# Substitutions in a minibinder against an S4 domain-containing protein

## The starting interface

The starting design was an 87-residue, three-helix minibinder directed at an RNA-binding S4 domain-containing protein from Actinomycetes. All structures and binding outcomes described here were predicted by computation, not measured.

Target sequence: MTAPAEADSAPVRIDVWVWAVRLVKTRTLAGEACKAGHVKLNGQAVKPSQTVVPGDRVRVWVEHREHDVEVVRTIRKRVGAAVAATCYIDHSPPPPPKEILLSMPRRDRGTGRPTKKERREIDRLQGRR

Starting binder sequence: QLSALLREIAERARRDVPIALEKAAKGEITDAVRNRASDASWDLPYLEMMLKMAMEAGVELSEEDRELFEEVKRFEKEIYERVFANQ

Predicted complex (target, then binder):
Amino acid sequence: MTAPAEADSAPVRIDVWVWAVRLVKTRTLAGEACKAGHVKLNGQAVKPSQTVVPGDRVRVWVEHREHDVEVVRTIRKRVGAAVAATCYIDHSPPPPPKEILLSMPRRDRGTGRPTKKERREIDRLQGRR
Amino acid sequence: QLSALLREIAERARRDVPIALEKAAKGEITDAVRNRASDASWDLPYLEMMLKMAMEAGVELSEEDRELFEEVKRFEKEIYERVFANQ
Repeated sequence: MTAPAEADSAPVRIDVWVWAVRLVKTRTLAGEACKAGHVKLNGQAVKPSQTVVPGDRVRVWVEHREHDVEVVRTIRKRVGAAVAATCYIDHSPPPPPKEILLSMPRRDRGTGRPTKKERREIDRLQGRR
Repeated sequence: QLSALLREIAERARRDVPIALEKAAKGEITDAVRNRASDASWDLPYLEMMLKMAMEAGVELSEEDRELFEEVKRFEKEIYERVFANQ
């Protein structure tokens, strides 16, 4: 374990910290994730002003990725990727295996192919609208 | 199973979101209400990831699946507007 862990133990705002350790690209996105209920601290939805300390557990959804980390160092300045990795223990889940998709229920046999309307709706669901 | 997951998530939202919205309308936005709302909204990014994977694999969504997904999106929008946007 690195020596900075004890020096970097003061409480830091969770929206600052997730940005500082590079889990979220910008301070604005970090604040928005907190306000949207997409950040949890020790299993609880956070207020933007809440702080983290070493040992806390943080979950974040951003850009279709779930991060699940245990805080080691509480830094407030954004650092490079190698240093950021030392600031937390990564428990993030892997993406679901493709085998889940292979067992999906089928439509009725007579329905056939998606229409252009259905295809446009799928595109909309992916957030392009 | 995406369809089974969609049904489970929609059932949780139908149970939990109206309770959170009712309490929010009464000005009772406690930590418990925020936690219930957060749990209900947590599933949408996961469903969007799963939908992307299904589209890439060529899997066709049933009409029921599309309707369930839209229902979950409506609940998430209401939760954001009435619970989280006021924080």

Binder helix 2 supplied most of the interface. Its Arg34, Asn35 and Ser38 hydrogen-bonded to the target backbone, Asp39 formed a salt bridge with target Lys40, and Trp42 lay across the target's strands. The end of helix 3 covered target Lys35–Gly37, while scattered contacts reached the target's C-terminal region. A script chose the substitutions, and each trial was built on and compared with the running best, initially this design.

## Helix 3, the middle of helix 2 and their surroundings

In trial 1, Lys73→Leu in helix 3 was predicted to be neutral and was not kept. The lysine had rested against target Leu125, whereas the leucine found no stable partner. The binder shifted, gaining hydrogen bonds to the backbone of target Ala36 and Gly37 but losing contacts elsewhere.

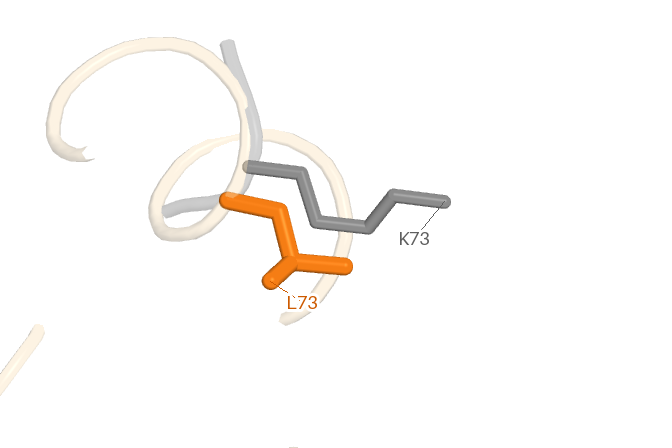
Lys73→Leu, with the old side chain gray and the new one orange; target residues, blue in other close-ups, are too distant to appear. Only one of the repeated predictions is pictured each time, with dashes for its possible hydrogen bonds; the text counts only contacts that most of the models share.

Trial 2, Trp42→Tyr in helix 2, reduced predicted binding. The tryptophan had spanned target His38–Lys40, Arg59–Trp61 and Glu66, and the variant could not be placed reliably. A single ring probably covered this broad surface less well than the indole.

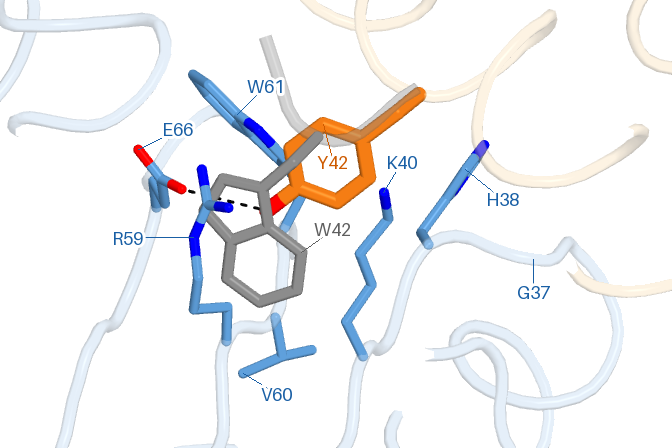
Trp42→Tyr among target His38, Lys40, Arg59, Trp61 and Glu66.

Phe84→Arg, in trial 3, was computed to be strongly unfavorable. From helix 3, the phenyl ring had covered target Lys35, Ala36 and Gly37; with arginine, no dependable binding mode emerged. Losing a flat nonpolar surface and placing a positive charge near Lys35 may both have contributed.

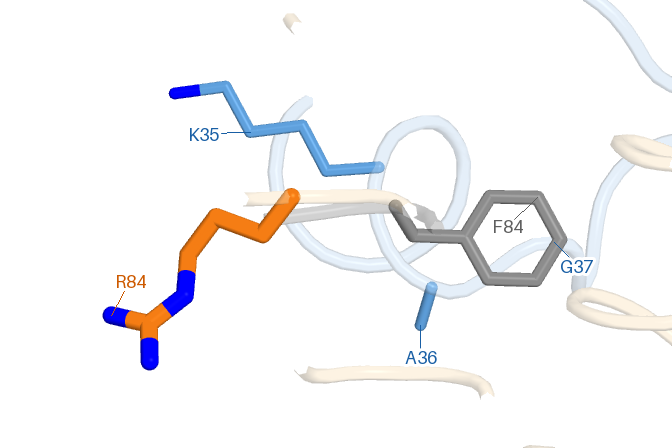
Phe84→Arg beside target Lys35, Ala36 and Gly37.

## The first half of helix 2 and the loop before helix 3

Trial 4 combined Asn35→Ile with Leu61→Gln and was predicted to be deleterious. Asn35 had hydrogen-bonded to target Gln44 and the Ala45 backbone, which an isoleucine side chain cannot do, while Leu61 in the loop had no regular target contact. The variant's placement was uncertain, and neither substitution could be blamed alone.

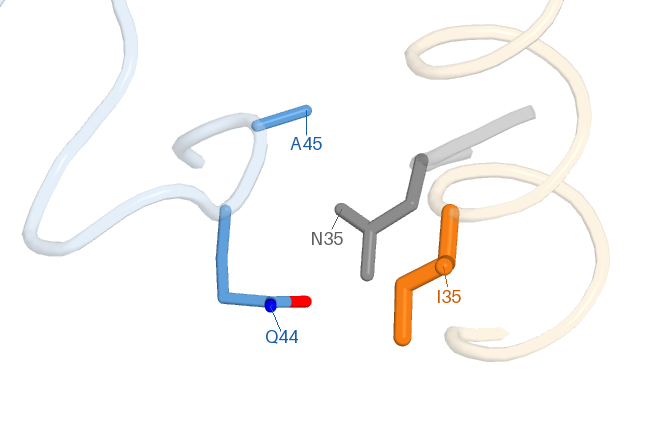
Asn35→Ile next to target Gln44 and Ala45.

With Ser62→Thr in trial 5, predicted binding was unchanged, and so was the running best. Neither side chain engaged the target consistently from this loop position, although binder Ser41 gained a hydrogen bond to the target Ala36 backbone.

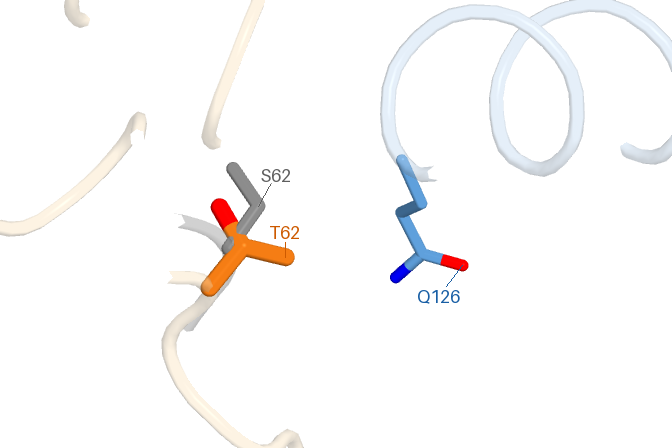
Ser62→Thr, shown with target Gln126.

Trial 6, Asn35→His with Lys73→Ser, was computed to be unfavorable. The original residues had touched target Gln44 and Ala45, and Leu125, respectively; the new complex was poorly defined. Because position 73 had tolerated leucine, loss of the Asn35 amide seemed the likelier cause, though it was not isolated.

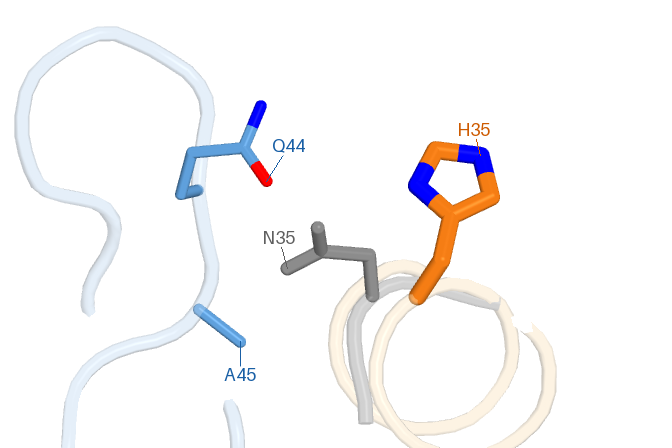
Asn35→His beside target Gln44 and Ala45.

In trial 7, Ser41→Arg was predicted to be neutral and was not carried forward. The serine had only grazed target Ala36–His38, whereas arginine lay against His38 and hydrogen-bonded to it. The binder also moved, and lost packing at target Val39, Ala45 and Lys47 may have offset the gain.

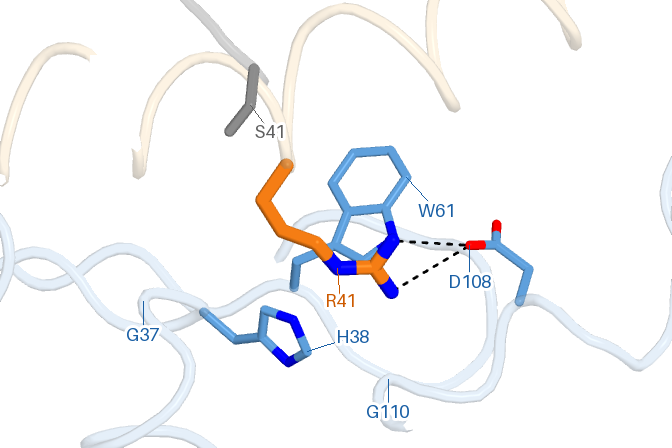
Ser41→Arg with target Gly37, His38, Trp61, Asp108 and Gly110.

Predicted binding was reduced by Arg34→Ala in trial 8. Arg34 had hydrogen-bonded to the backbone of target Val46 and lain along Lys47. Alanine was presumably too short to reach this loop, although the variant gave no trustworthy structure to inspect.

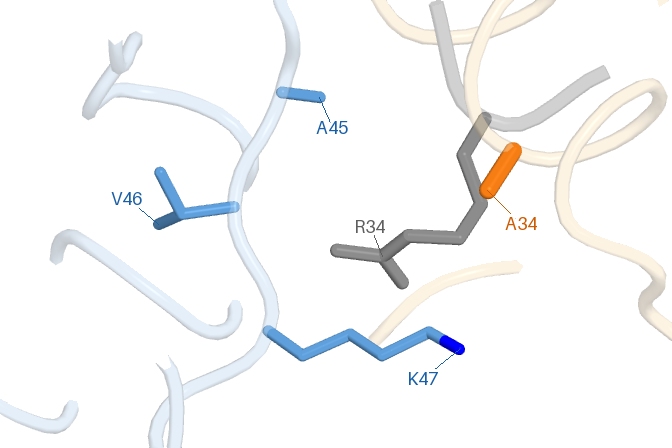
Arg34→Ala opposite target Ala45, Val46 and Lys47.

Trial 9, Ser38→Asp, was predicted to be strongly deleterious. The serine had fitted against target Ala45 and hydrogen-bonded to the Gly37 backbone; the variant found no clear orientation. A carboxylate is costly to bury and cannot donate a hydrogen bond, which probably made it unsuitable so near the backbone.

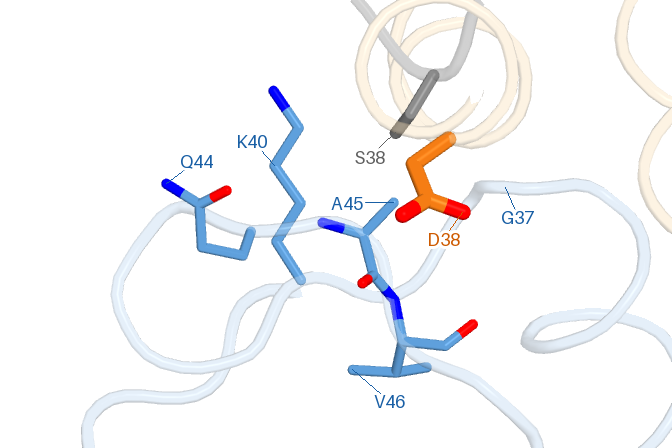
Ser38→Asp amid target Gly37, Lys40, Gln44, Ala45 and Val46.

Arg34→Asp and Ser62→Glu, paired in trial 10, were computed to be unfavorable. No reliable complex resulted. Ser62 had made no lasting contact, so loss of the arginine's reach to target Val46 and Lys47 was the simpler inference, consistent with trial 8.

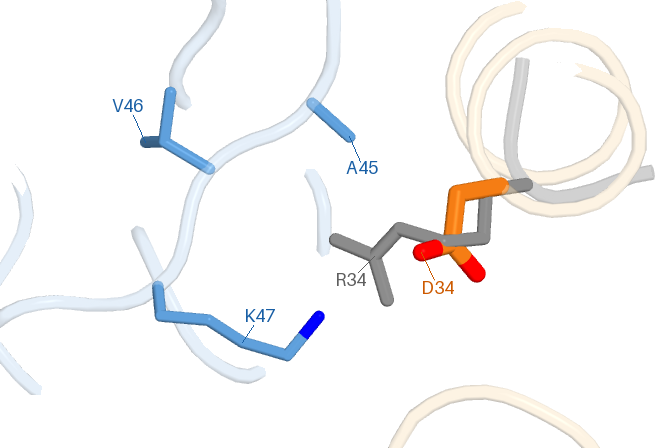
Arg34→Asp facing target Ala45, Val46 and Lys47.

## Along the binding face of helix 2

In trial 11, Lys52→Leu improved predicted binding, and the variant became the running best. The lysine had merely brushed target Gln126, while leucine settled against Ile122 and Leu125. A nonpolar side chain plausibly suited these aliphatic partners, although the binder also shifted and gave up some packing elsewhere.

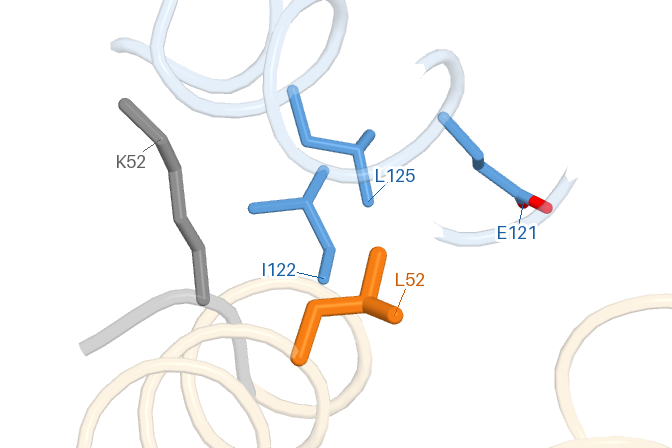
Lys52→Leu with target Glu121, Ile122 and Leu125.

Trial 12, Trp42→Phe, was predicted to be deleterious. Phenylalanine touched much the same patch, but the backbone hydrogen bond from position 42 to target Trp61 disappeared. As with tyrosine, the smaller ring may have filled the site less completely.

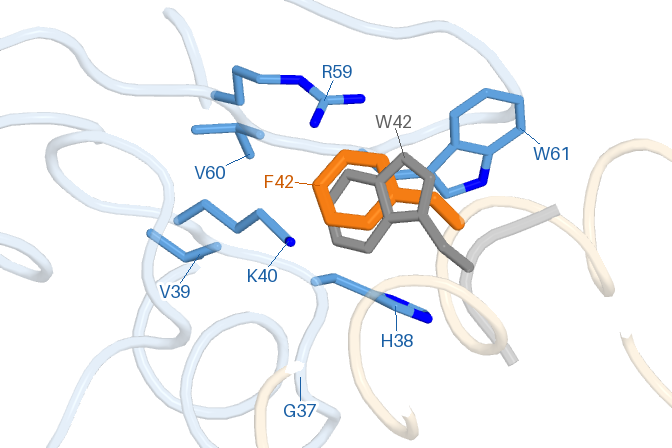
Trp42→Phe against target Gly37–Lys40 and Arg59–Trp61.

Ser38→Tyr, in trial 13, sharply reduced predicted binding. In the running best, Ser38 only skimmed target Gly37, Lys40 and Ala45, yet the tyrosine variant could not be positioned with confidence. Together with the aspartate result, this suggested room for only a small side chain.

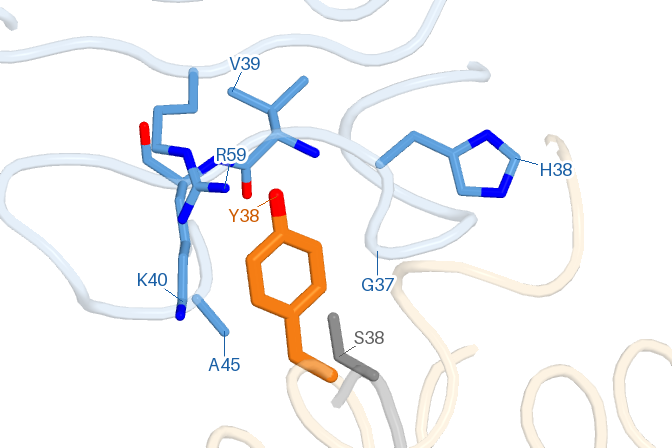
Ser38→Tyr near target Gly37–Lys40, Ala45 and Arg59.

## Around target Lys35, His38 and Trp61

Trial 14, Tyr80→Ser in helix 3, was predicted to be beneficial, and Ser80 joined Leu52 in the running best. Tyrosine had leaned on target Ala36, whereas serine hydrogen-bonded to the Lys35 backbone. The binder shifted: its Glu76 gained a hydrogen bond to target His38, Pro45 and Met50 gained packing, and Arg34 lost its bond to target Val46. The smaller residue may have let helix 3 seat more closely.

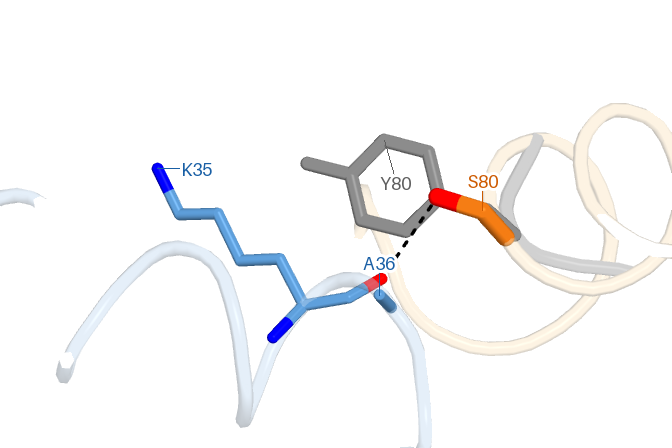
Tyr80→Ser beside target Lys35 and Ala36.

Trial 15 paired Leu6→Phe in helix 1 with Glu76→Asn in helix 3 and was computed to be strongly unfavorable. Position 6 lost its marginal contact with target Ile100, and Asn76 stayed near target His38 without bonding to it. The binder moved as well. These modest changes did not clearly explain so large a drop or identify the substitution responsible.

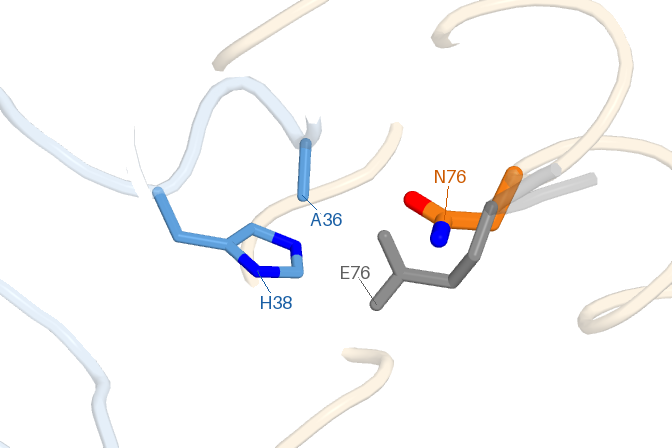
Glu76→Asn with target Ala36 and His38.

Trial 16 applied Trp42→Phe to the current running best, and predicted binding was greatly reduced. The ring again met the same general surface without the backbone hydrogen bond to target Trp61. This time the binder shifted, separating its Met53 from target Leu101 and its Phe84 from target Ala45. The full indole again appeared to matter.

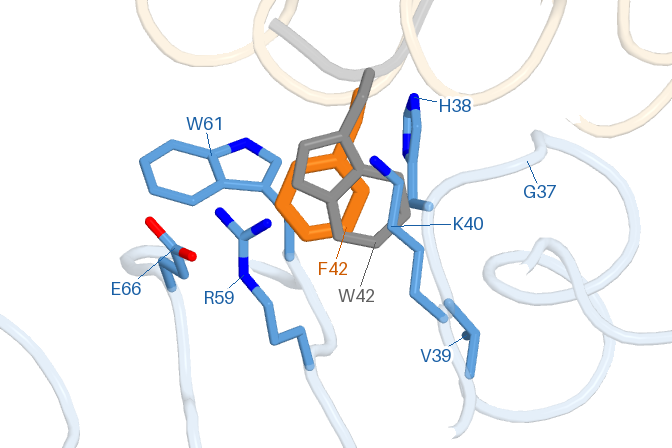
Trp42→Phe among target Gly37–Lys40, Arg59, Trp61 and Glu66.

In trial 17, Pro45→Ala with Glu76→Gln was computed to be favorable, and both were kept. In helix 2, Ala45 retained the proline's contact with target Trp61 but not His38, and Gln76 had no persistent partner. The binder repositioned, restoring hydrogen bonds from Arg34 and Ser38 to the backbone of target Val46 and Gly37. Removing a mid-helix proline may have regularized helix 2, but the substitutions were not tested separately. The Glu76 bond to target His38 and the Trp42 backbone bond to target Trp61 were both lost, so neither appeared essential.

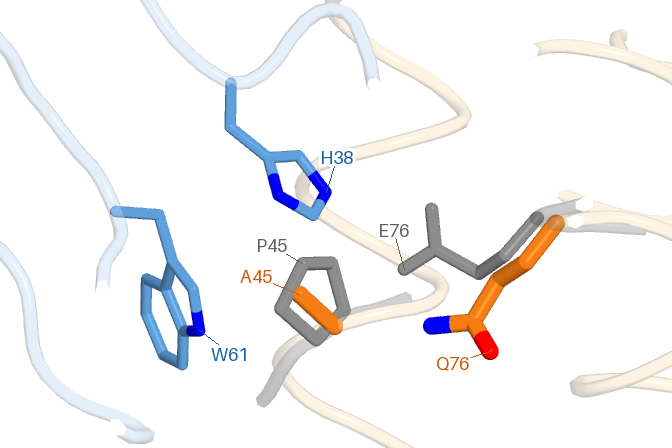
Pro45→Ala and Glu76→Gln with target His38 and Trp61.

## The interface as a whole

The best design overall came from trial 17 and carried Pro45→Ala, Lys52→Leu, Glu76→Gln and Tyr80→Ser. Its predicted binding was far better than that of the starting design, and its interface was modelled with confidence.

Final binder sequence: QLSALLREIAERARRDVPIALEKAAKGEITDAVRNRASDASWDLAYLEMMLLMAMEAGVELSEEDRELFEEVKRFQKEISERVFANQ

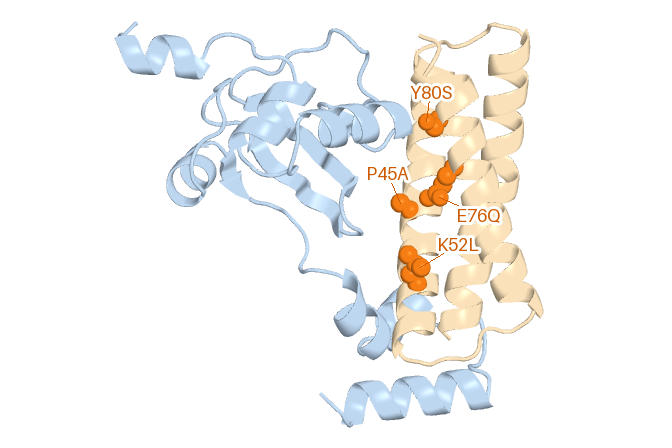
The final complex, with the target pale blue, the binder pale orange and the side chains that differ from the start as orange spheres.

The predictions favored a binder built around tryptophan at position 42, covering target His38, Lys40 and Arg59–Trp61, with phenylalanine at 84 over target Lys35–Gly37. Along the target's exposed backbone, they favored a long arginine at binder position 34, a small serine at 38 and probably asparagine at 35, which was changed only in pairs. Serine was preferred to tyrosine at 80, and alanine at 45 with glutamine at 76 was preferred as a combination. Leucine was preferred to lysine at 52, although its target contacts did not persist in the final complex.

The predictions argued against smaller aromatic rings at 42, arginine at 84, short side chains at 34, and bulky or acidic ones at 38. They also disfavored Phe6 combined with Asn76, and were indifferent to the single substitutions tried at 41, 62 and 73.